Engineer: What surface does this nanobody cover on its target, a bacterial GAD-like protein?
The target sequence is MRGSKMLRDFKKEKEMPKEIIEKYKGQVLNEIIEIWKNYGLGNFLNGYLRVINPDDYKELVEETYFSGKESIPLFTTAFADVITWENNNI
The starting nanobody is DVQLQESGGGSVQAGGSLTLSCTASGLGSSILLMGWYRQAPGKERELIATIQSNGRIDYKDSVQGRFIITRDNTGDNTKSTVTLQMNRLKPEDTAVYYCNTFDLRSALDTWGQGTRVTVSS

Predicted structure:
Amino acid sequence: MRGSKMLRDFKKEKEMPKEIIEKYKGQVLNEIIEIWKNYGLGNFLNGYLRVINPDDYKELVEETYFSGKESIPLFTTAFADVITWENNNI
Amino acid sequence: DVQLQESGGGSVQAGGSLTLSCTASGLGSSILLMGWYRQAPGKERELIATIQSNGRIDYKDSVQGRFIITRDNTGDNTKSTVTLQMNRLKPEDTAVYYCNTFDLRSALDTWGQGTRVTVSS
Repeated sequence: MRGSKMLRDFKKEKEMPKEIIEKYKGQVLNEIIEIWKNYGLGNFLNGYLRVINPDDYKELVEETYFSGKESIPLFTTAFADVITWENNNI
Repeated sequence: DVQLQESGGGSVQAGGSLTLSCTASGLGSSILLMGWYRQAPGKERELIATIQSNGRIDYKDSVQGRFIITRDNTGDNTKSTVTLQMNRLKPEDTAVYYCNTFDLRSALDTWGQGTRVTVSS
């Protein structure tokens, strides 16, 4: 079995806290959980995407969206966008 | 695995135009992101344009208004093509240009082999 999880240019800043990983299991794709476990917090795609801790961005997402349920911020972009997981979608 | 095939490029006089193309194959139907990066000799690779699956486009300021990224996912679930139309080229646009994809569902980023663009004054 080949592991194909390859964020080849990931620059790690720190670990994703284990309590965050446990909190969001079952609420986001397993692939997101694996990114958090295997890479942590940091950036890739030459800094275009940054993996973020969802709990650090909750207030910003609430200001942008009227629905807060299952609106889970996952990444920020170099252009100040927040990419969120909503209802099994991005 | 995702495969990227880049084409286009070459040499052009300043003020001219070139079109780069990148076809991603071997993928599912949900590539989140496709984009173009470039690297001039002795410099760091830099992002120049991206297009997300929802149609959002971002450009680096230095190419805004001159470069146009488009994405075509027509009918073929196994392929996706991104095109970069480069207009009013300047000598400082000389670089190797790389296509890139990120697919969230496989947690896979893939880079093209690079395509040389040379702009003469």

Analyst: It covers a largely hydrophobic patch of helix, strand and loop, including the target's L7, I35, L45 and Y48, with the acidic D9 and D81 alongside. Numbering is sequential along each chain, not an antibody scheme. All structures and binding effects here are computed predictions, not laboratory measurements.

Engineer: What does D58P do in the binder's CDR2?

Analyst: It ties with the parent sequence in silico and is not kept. Aspartate hydrogen-bonds to the target's Y48 and touches F79, but lies near the like-charged D81. Proline retains only F79, so losing the bond and the repulsion may cancel out.

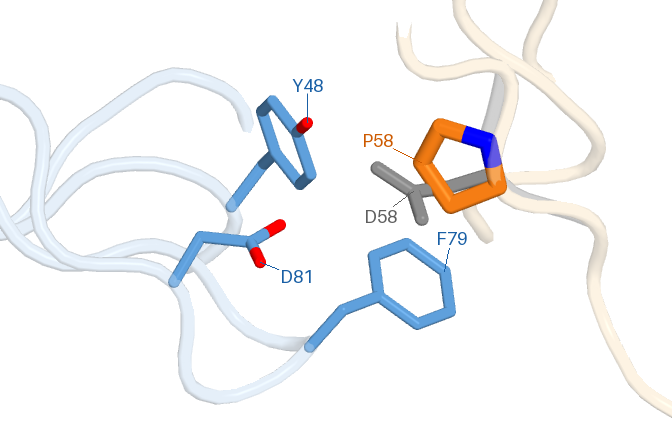
D58P with target Y48, F79 and D81, showing the old side chain in gray, the new in orange and the target in blue. Only one of the repeated predictions is pictured each time, with dashes for its possible hydrogen bonds; the description keeps to bonds found in a majority of the models.

Engineer: And L104M, in CDR3?

Analyst: Predicted performance is unchanged, so leucine stays. Both side chains meet the target's I32 and F75, and methionine trades I90 for L74, apparently an even hydrophobic exchange.

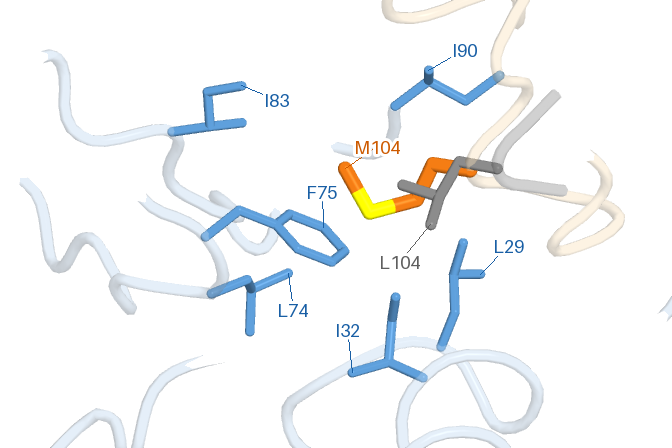
L104M with target L29, I32, L74, F75, I83 and I90.

Engineer: What about its neighbor, D103S?

Analyst: This variant outperforms in silico and becomes the parent sequence. Neither residue touches the target consistently, so contacts do not explain the gain. Removing a negative charge might help the loop.

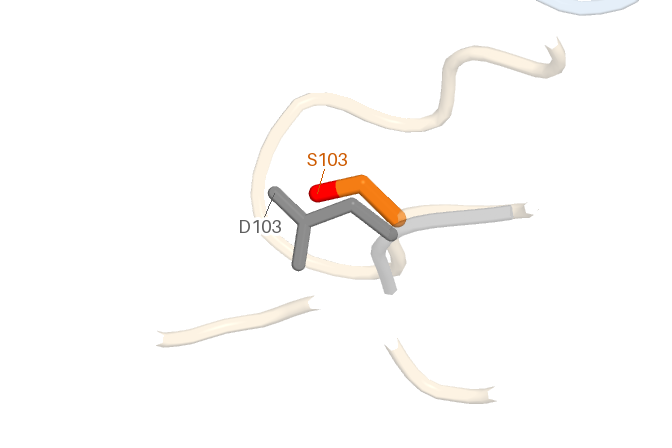
D103S, with no target residue near enough to draw.

Engineer: How does A107L fare, further along CDR3?

Analyst: It comes out level in silico, and alanine remains. Leucine adds the target's E31 to alanine's contact with I35, while target L45 gains the binder's F102 and loses its W111. Extra bulk alone seems insufficient.

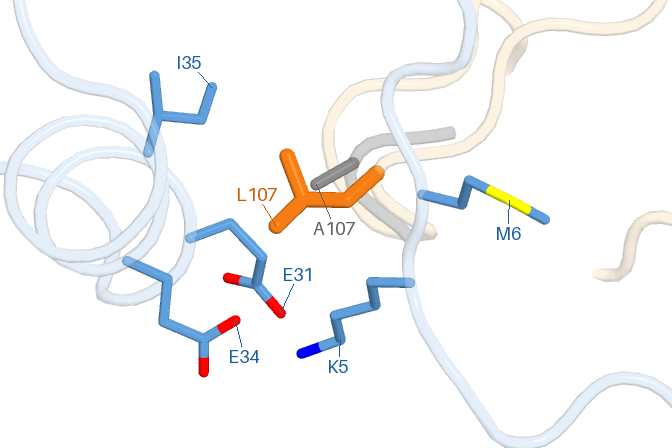
A107L with target K5, M6, E31, E34 and I35.

Engineer: What happens with F102L in the same loop?

Analyst: It underperforms the parent sequence in silico and is dropped. Phenylalanine lies against the target's L7, F44, L49 and F75. Leucine reaches only F75 and I83, and the binder repositions, its L33 leaving target Y48 and L49. The broad ring probably fills this hydrophobic site better.

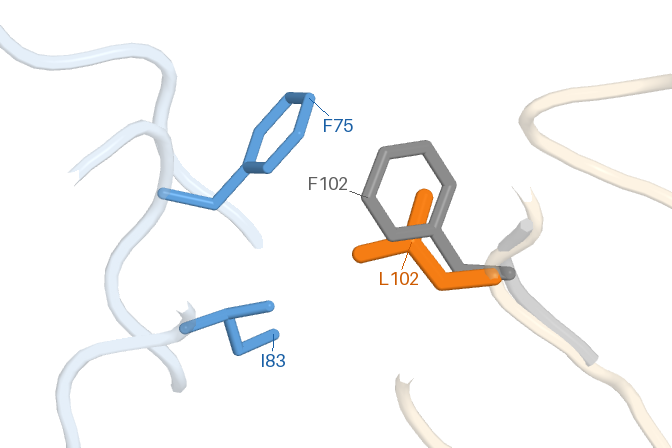
F102L with target F75 and I83, the old binder overlaid on the new pose.

Engineer: Back in CDR2, what about D58S?

Analyst: The predictions show a draw, so it is not adopted. Serine keeps the target's F79 and hydrogen-bonds to D81 instead of Y48. The binder also moves, and its framework Y37 loses a hydrogen bond to the target's L45 backbone, perhaps offsetting the relief from charge repulsion.

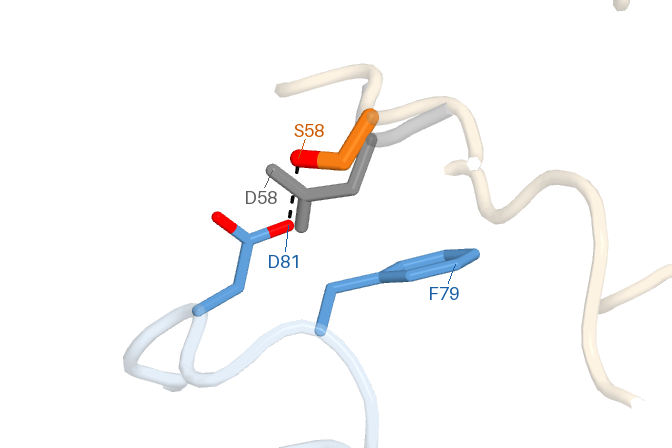
D58S with target F79 and D81, the old binder overlaid on the new pose.

Engineer: And Q52L, also in CDR2?

Analyst: In silico it matches the parent sequence, which stands. Glutamine hydrogen-bonds to the target's Y48 and touches I83, whereas leucine merely grazes Y48. The binder's D58 loses its bond to Y48 too, suggesting that these bonds contribute little.

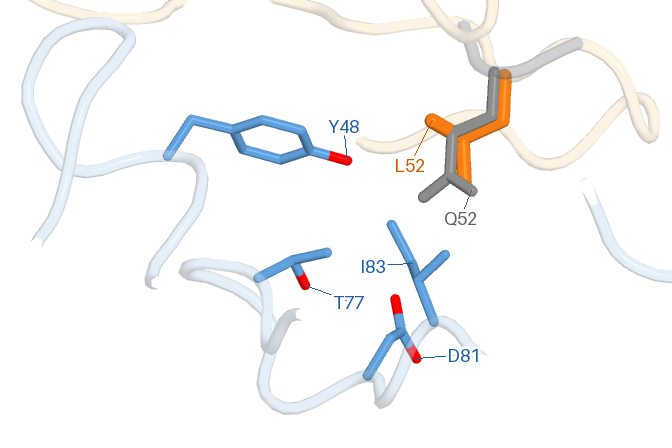
Q52L with target Y48, T77, D81 and I83.

Engineer: What does A107I give?

Analyst: It outperforms in silico, and the parent sequence now carries D103S+A107I. Where alanine meets only the target's I35, isoleucine also reaches K5, L7, E31 and E34, and its backbone hydrogen-bonds to that of M6. The binder's D58 loses its bond to target Y48. Since leucine brings no gain, branching at the beta carbon may be what seats this residue between the target's N-terminal loop and helix.

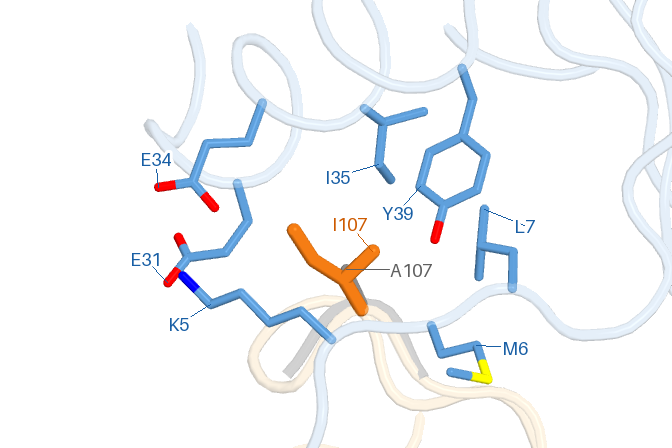
A107I with target K5, M6, L7, E31, E34, I35 and Y39.

Engineer: How about D58V?

Analyst: Valine underperforms in silico, so aspartate stays. It keeps the target's F79 and replaces the like-charge pairing with direct contact against D81. A nonpolar group may sit poorly beside that carboxylate, but proline is tolerated here, so the explanation is uncertain.

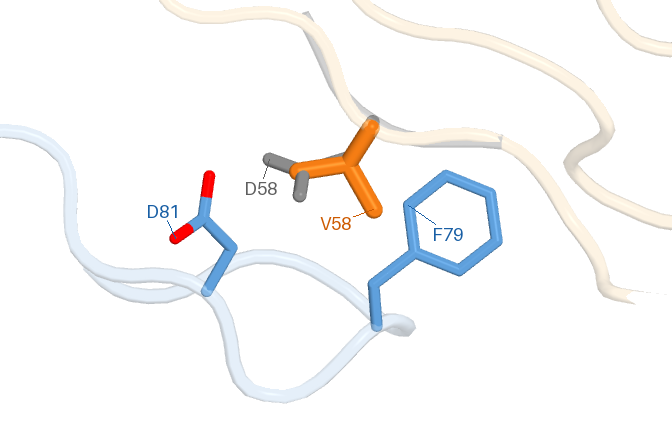
D58V with target F79 and D81, the old binder overlaid on the new pose.

Engineer: What does F102L do in the current parent sequence?

Analyst: It underperforms by a wide margin in silico and is discarded. Leucine holds the target's F44 and L49 but exchanges L7 and L45 for F75 and I83. The binder settles differently, breaking its Y37 bond to the target's L45 backbone. Both backgrounds point to the ring as an anchor.

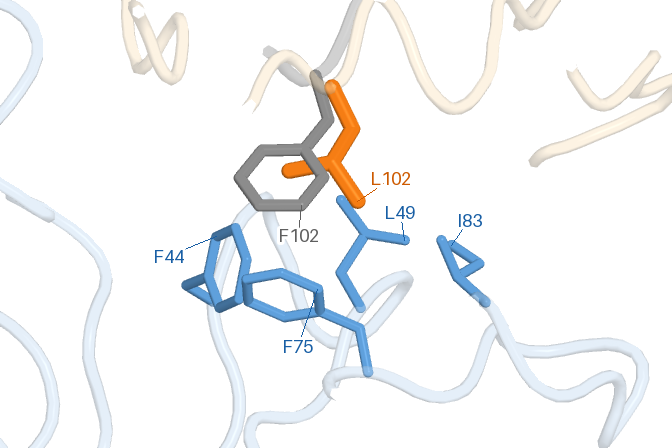
F102L with target F44, L49, F75 and I83, the old binder overlaid on the new pose.

Engineer: And L104Y?

Analyst: That variant heavily underperforms in silico, so leucine is retained. Tyrosine keeps the target's L29, gives up I32 and I90, touches W85 and hydrogen-bonds to the T84 backbone. Meanwhile the binder's I107 loses target K5, E34 and the M6 bond. A rigid, polar-tipped ring seems to disturb the loop where flexible methionine fits.

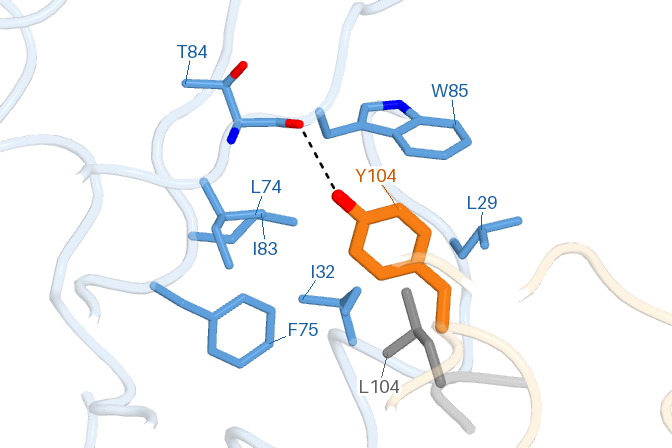
L104Y with target L29, I32, L74, F75, I83, T84 and W85.

Engineer: What comes of I107V?

Analyst: It performs on par in silico, and isoleucine stays. Valine, also beta-branched, loses the target's E34 but preserves K5, L7, E31, I35 and the M6 backbone bond, supporting the idea that shape matters.

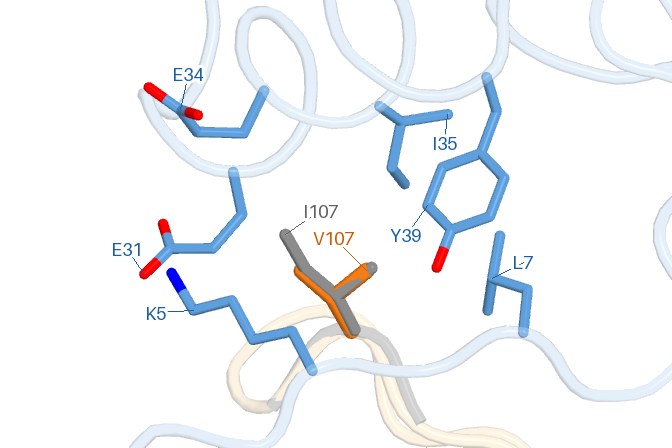
I107V with target K5, L7, E31, E34, I35 and Y39.

Engineer: And I107W?

Analyst: In silico, tryptophan underperforms severely and is set aside. It gains the target's Y39 and a hydrogen bond to the E31 backbone, but forfeits L7 and the M6 bond. The binder's W111 also leaves target L45. The indole is probably too large to sit as isoleucine does.

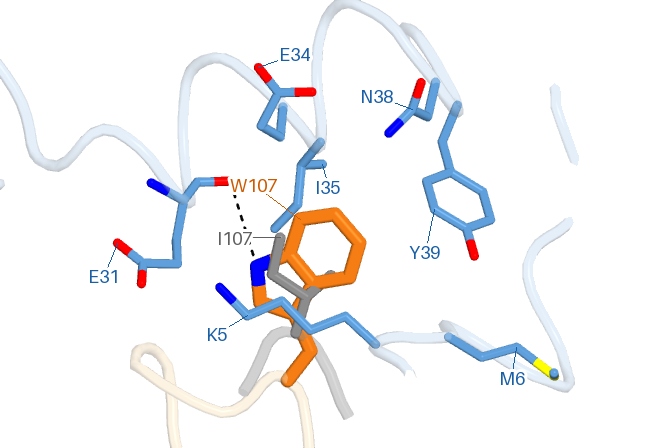
I107W with target K5, M6, E31, E34, I35, N38 and Y39.

Engineer: What about I107N?

Analyst: Asparagine underperforms in silico, leaving isoleucine in place. It only brushes the target's M6 and R8, without isoleucine's packing or backbone bond, and the binder's F102 loses target L7. A polar amide likely suits the surface around target L7 and I35 poorly.

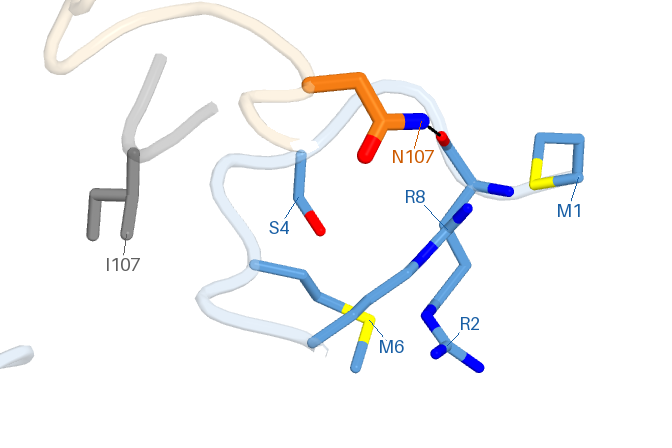
I107N with target M1, R2, S4, M6 and R8, the old binder overlaid on the new pose.

Engineer: How does L33V fare in CDR1?

Analyst: It outperforms in silico and joins the parent sequence. Valine keeps the target's Y48 and releases L49. On the binder, Q52 gains a hydrogen bond to target D81, W111 reaches target N46, and D58 no longer crowds D81, although T50 loses a bond to target Y48. The smaller side chain may let its neighbors settle better.

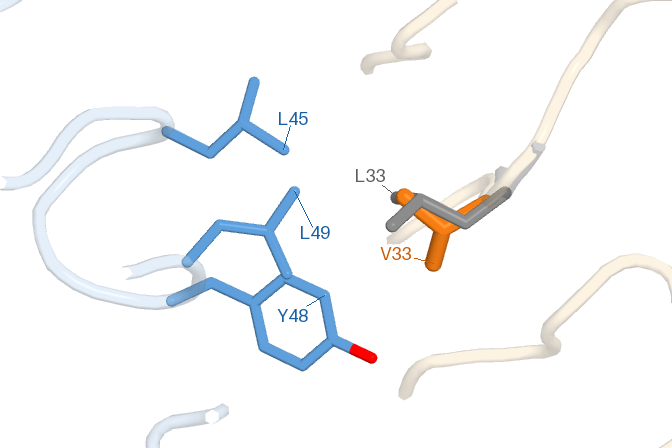
L33V with target L45, Y48 and L49.

Engineer: And Q52R?

Analyst: It makes no clear difference in silico, so glutamine stays. Arginine keeps the target's I83 and replaces hydrogen bonds to Y48 and D81 with a salt bridge to D81. The binder's R56 already pairs with that aspartate, which may limit the benefit.

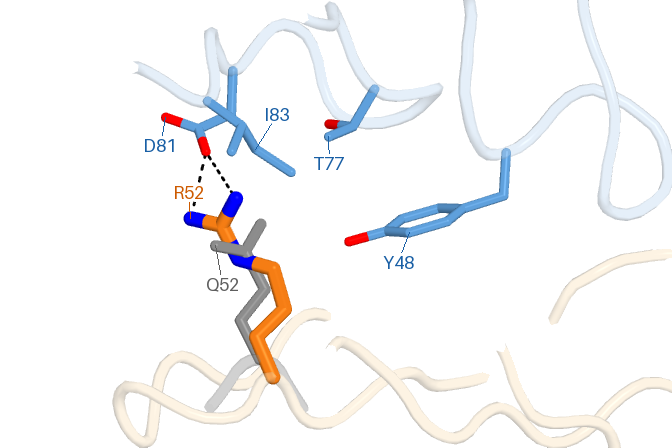
Q52R with target Y48, T77, D81 and I83.

Engineer: Which design comes out best overall?

Analyst: L33V+D103S+A107I, which far outperforms the starting nanobody in silico and has a confidently predicted interface.
Its sequence is DVQLQESGGGSVQAGGSLTLSCTASGLGSSILVMGWYRQAPGKERELIATIQSNGRIDYKDSVQGRFIITRDNTGDNTKSTVTLQMNRLKPEDTAVYYCNTFSLRSILDTWGQGTRVTVSS

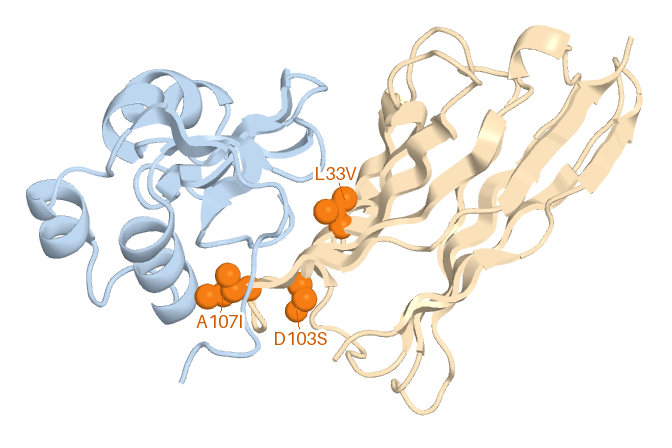
The final complex, with the target pale blue, the binder pale orange and the substituted side chains as orange spheres.

Engineer: So what does this target want from a binder?

Analyst: The predictions favor a hydrophobic CDR3 of the right shape. That means phenylalanine at 102 against the target's L7, F44, L45 and L49, leucine or methionine at 104 near target I32, and isoleucine or valine at 107, between target L7 and I35 with a backbone bond to M6. They also prefer serine to aspartate at binder position 103, and valine to leucine at 33, beside target Y48.

The binder's Y37 and W111 cover target L45 and N46, and its R56 pairs with target D81, though none of these is varied. Binder positions 52 and 58 are more forgiving, and new polar bonds from substitutions there bring no predicted gain. The substitutions to avoid are leucine at 102, tyrosine at 104, tryptophan or asparagine at 107, and valine at 58.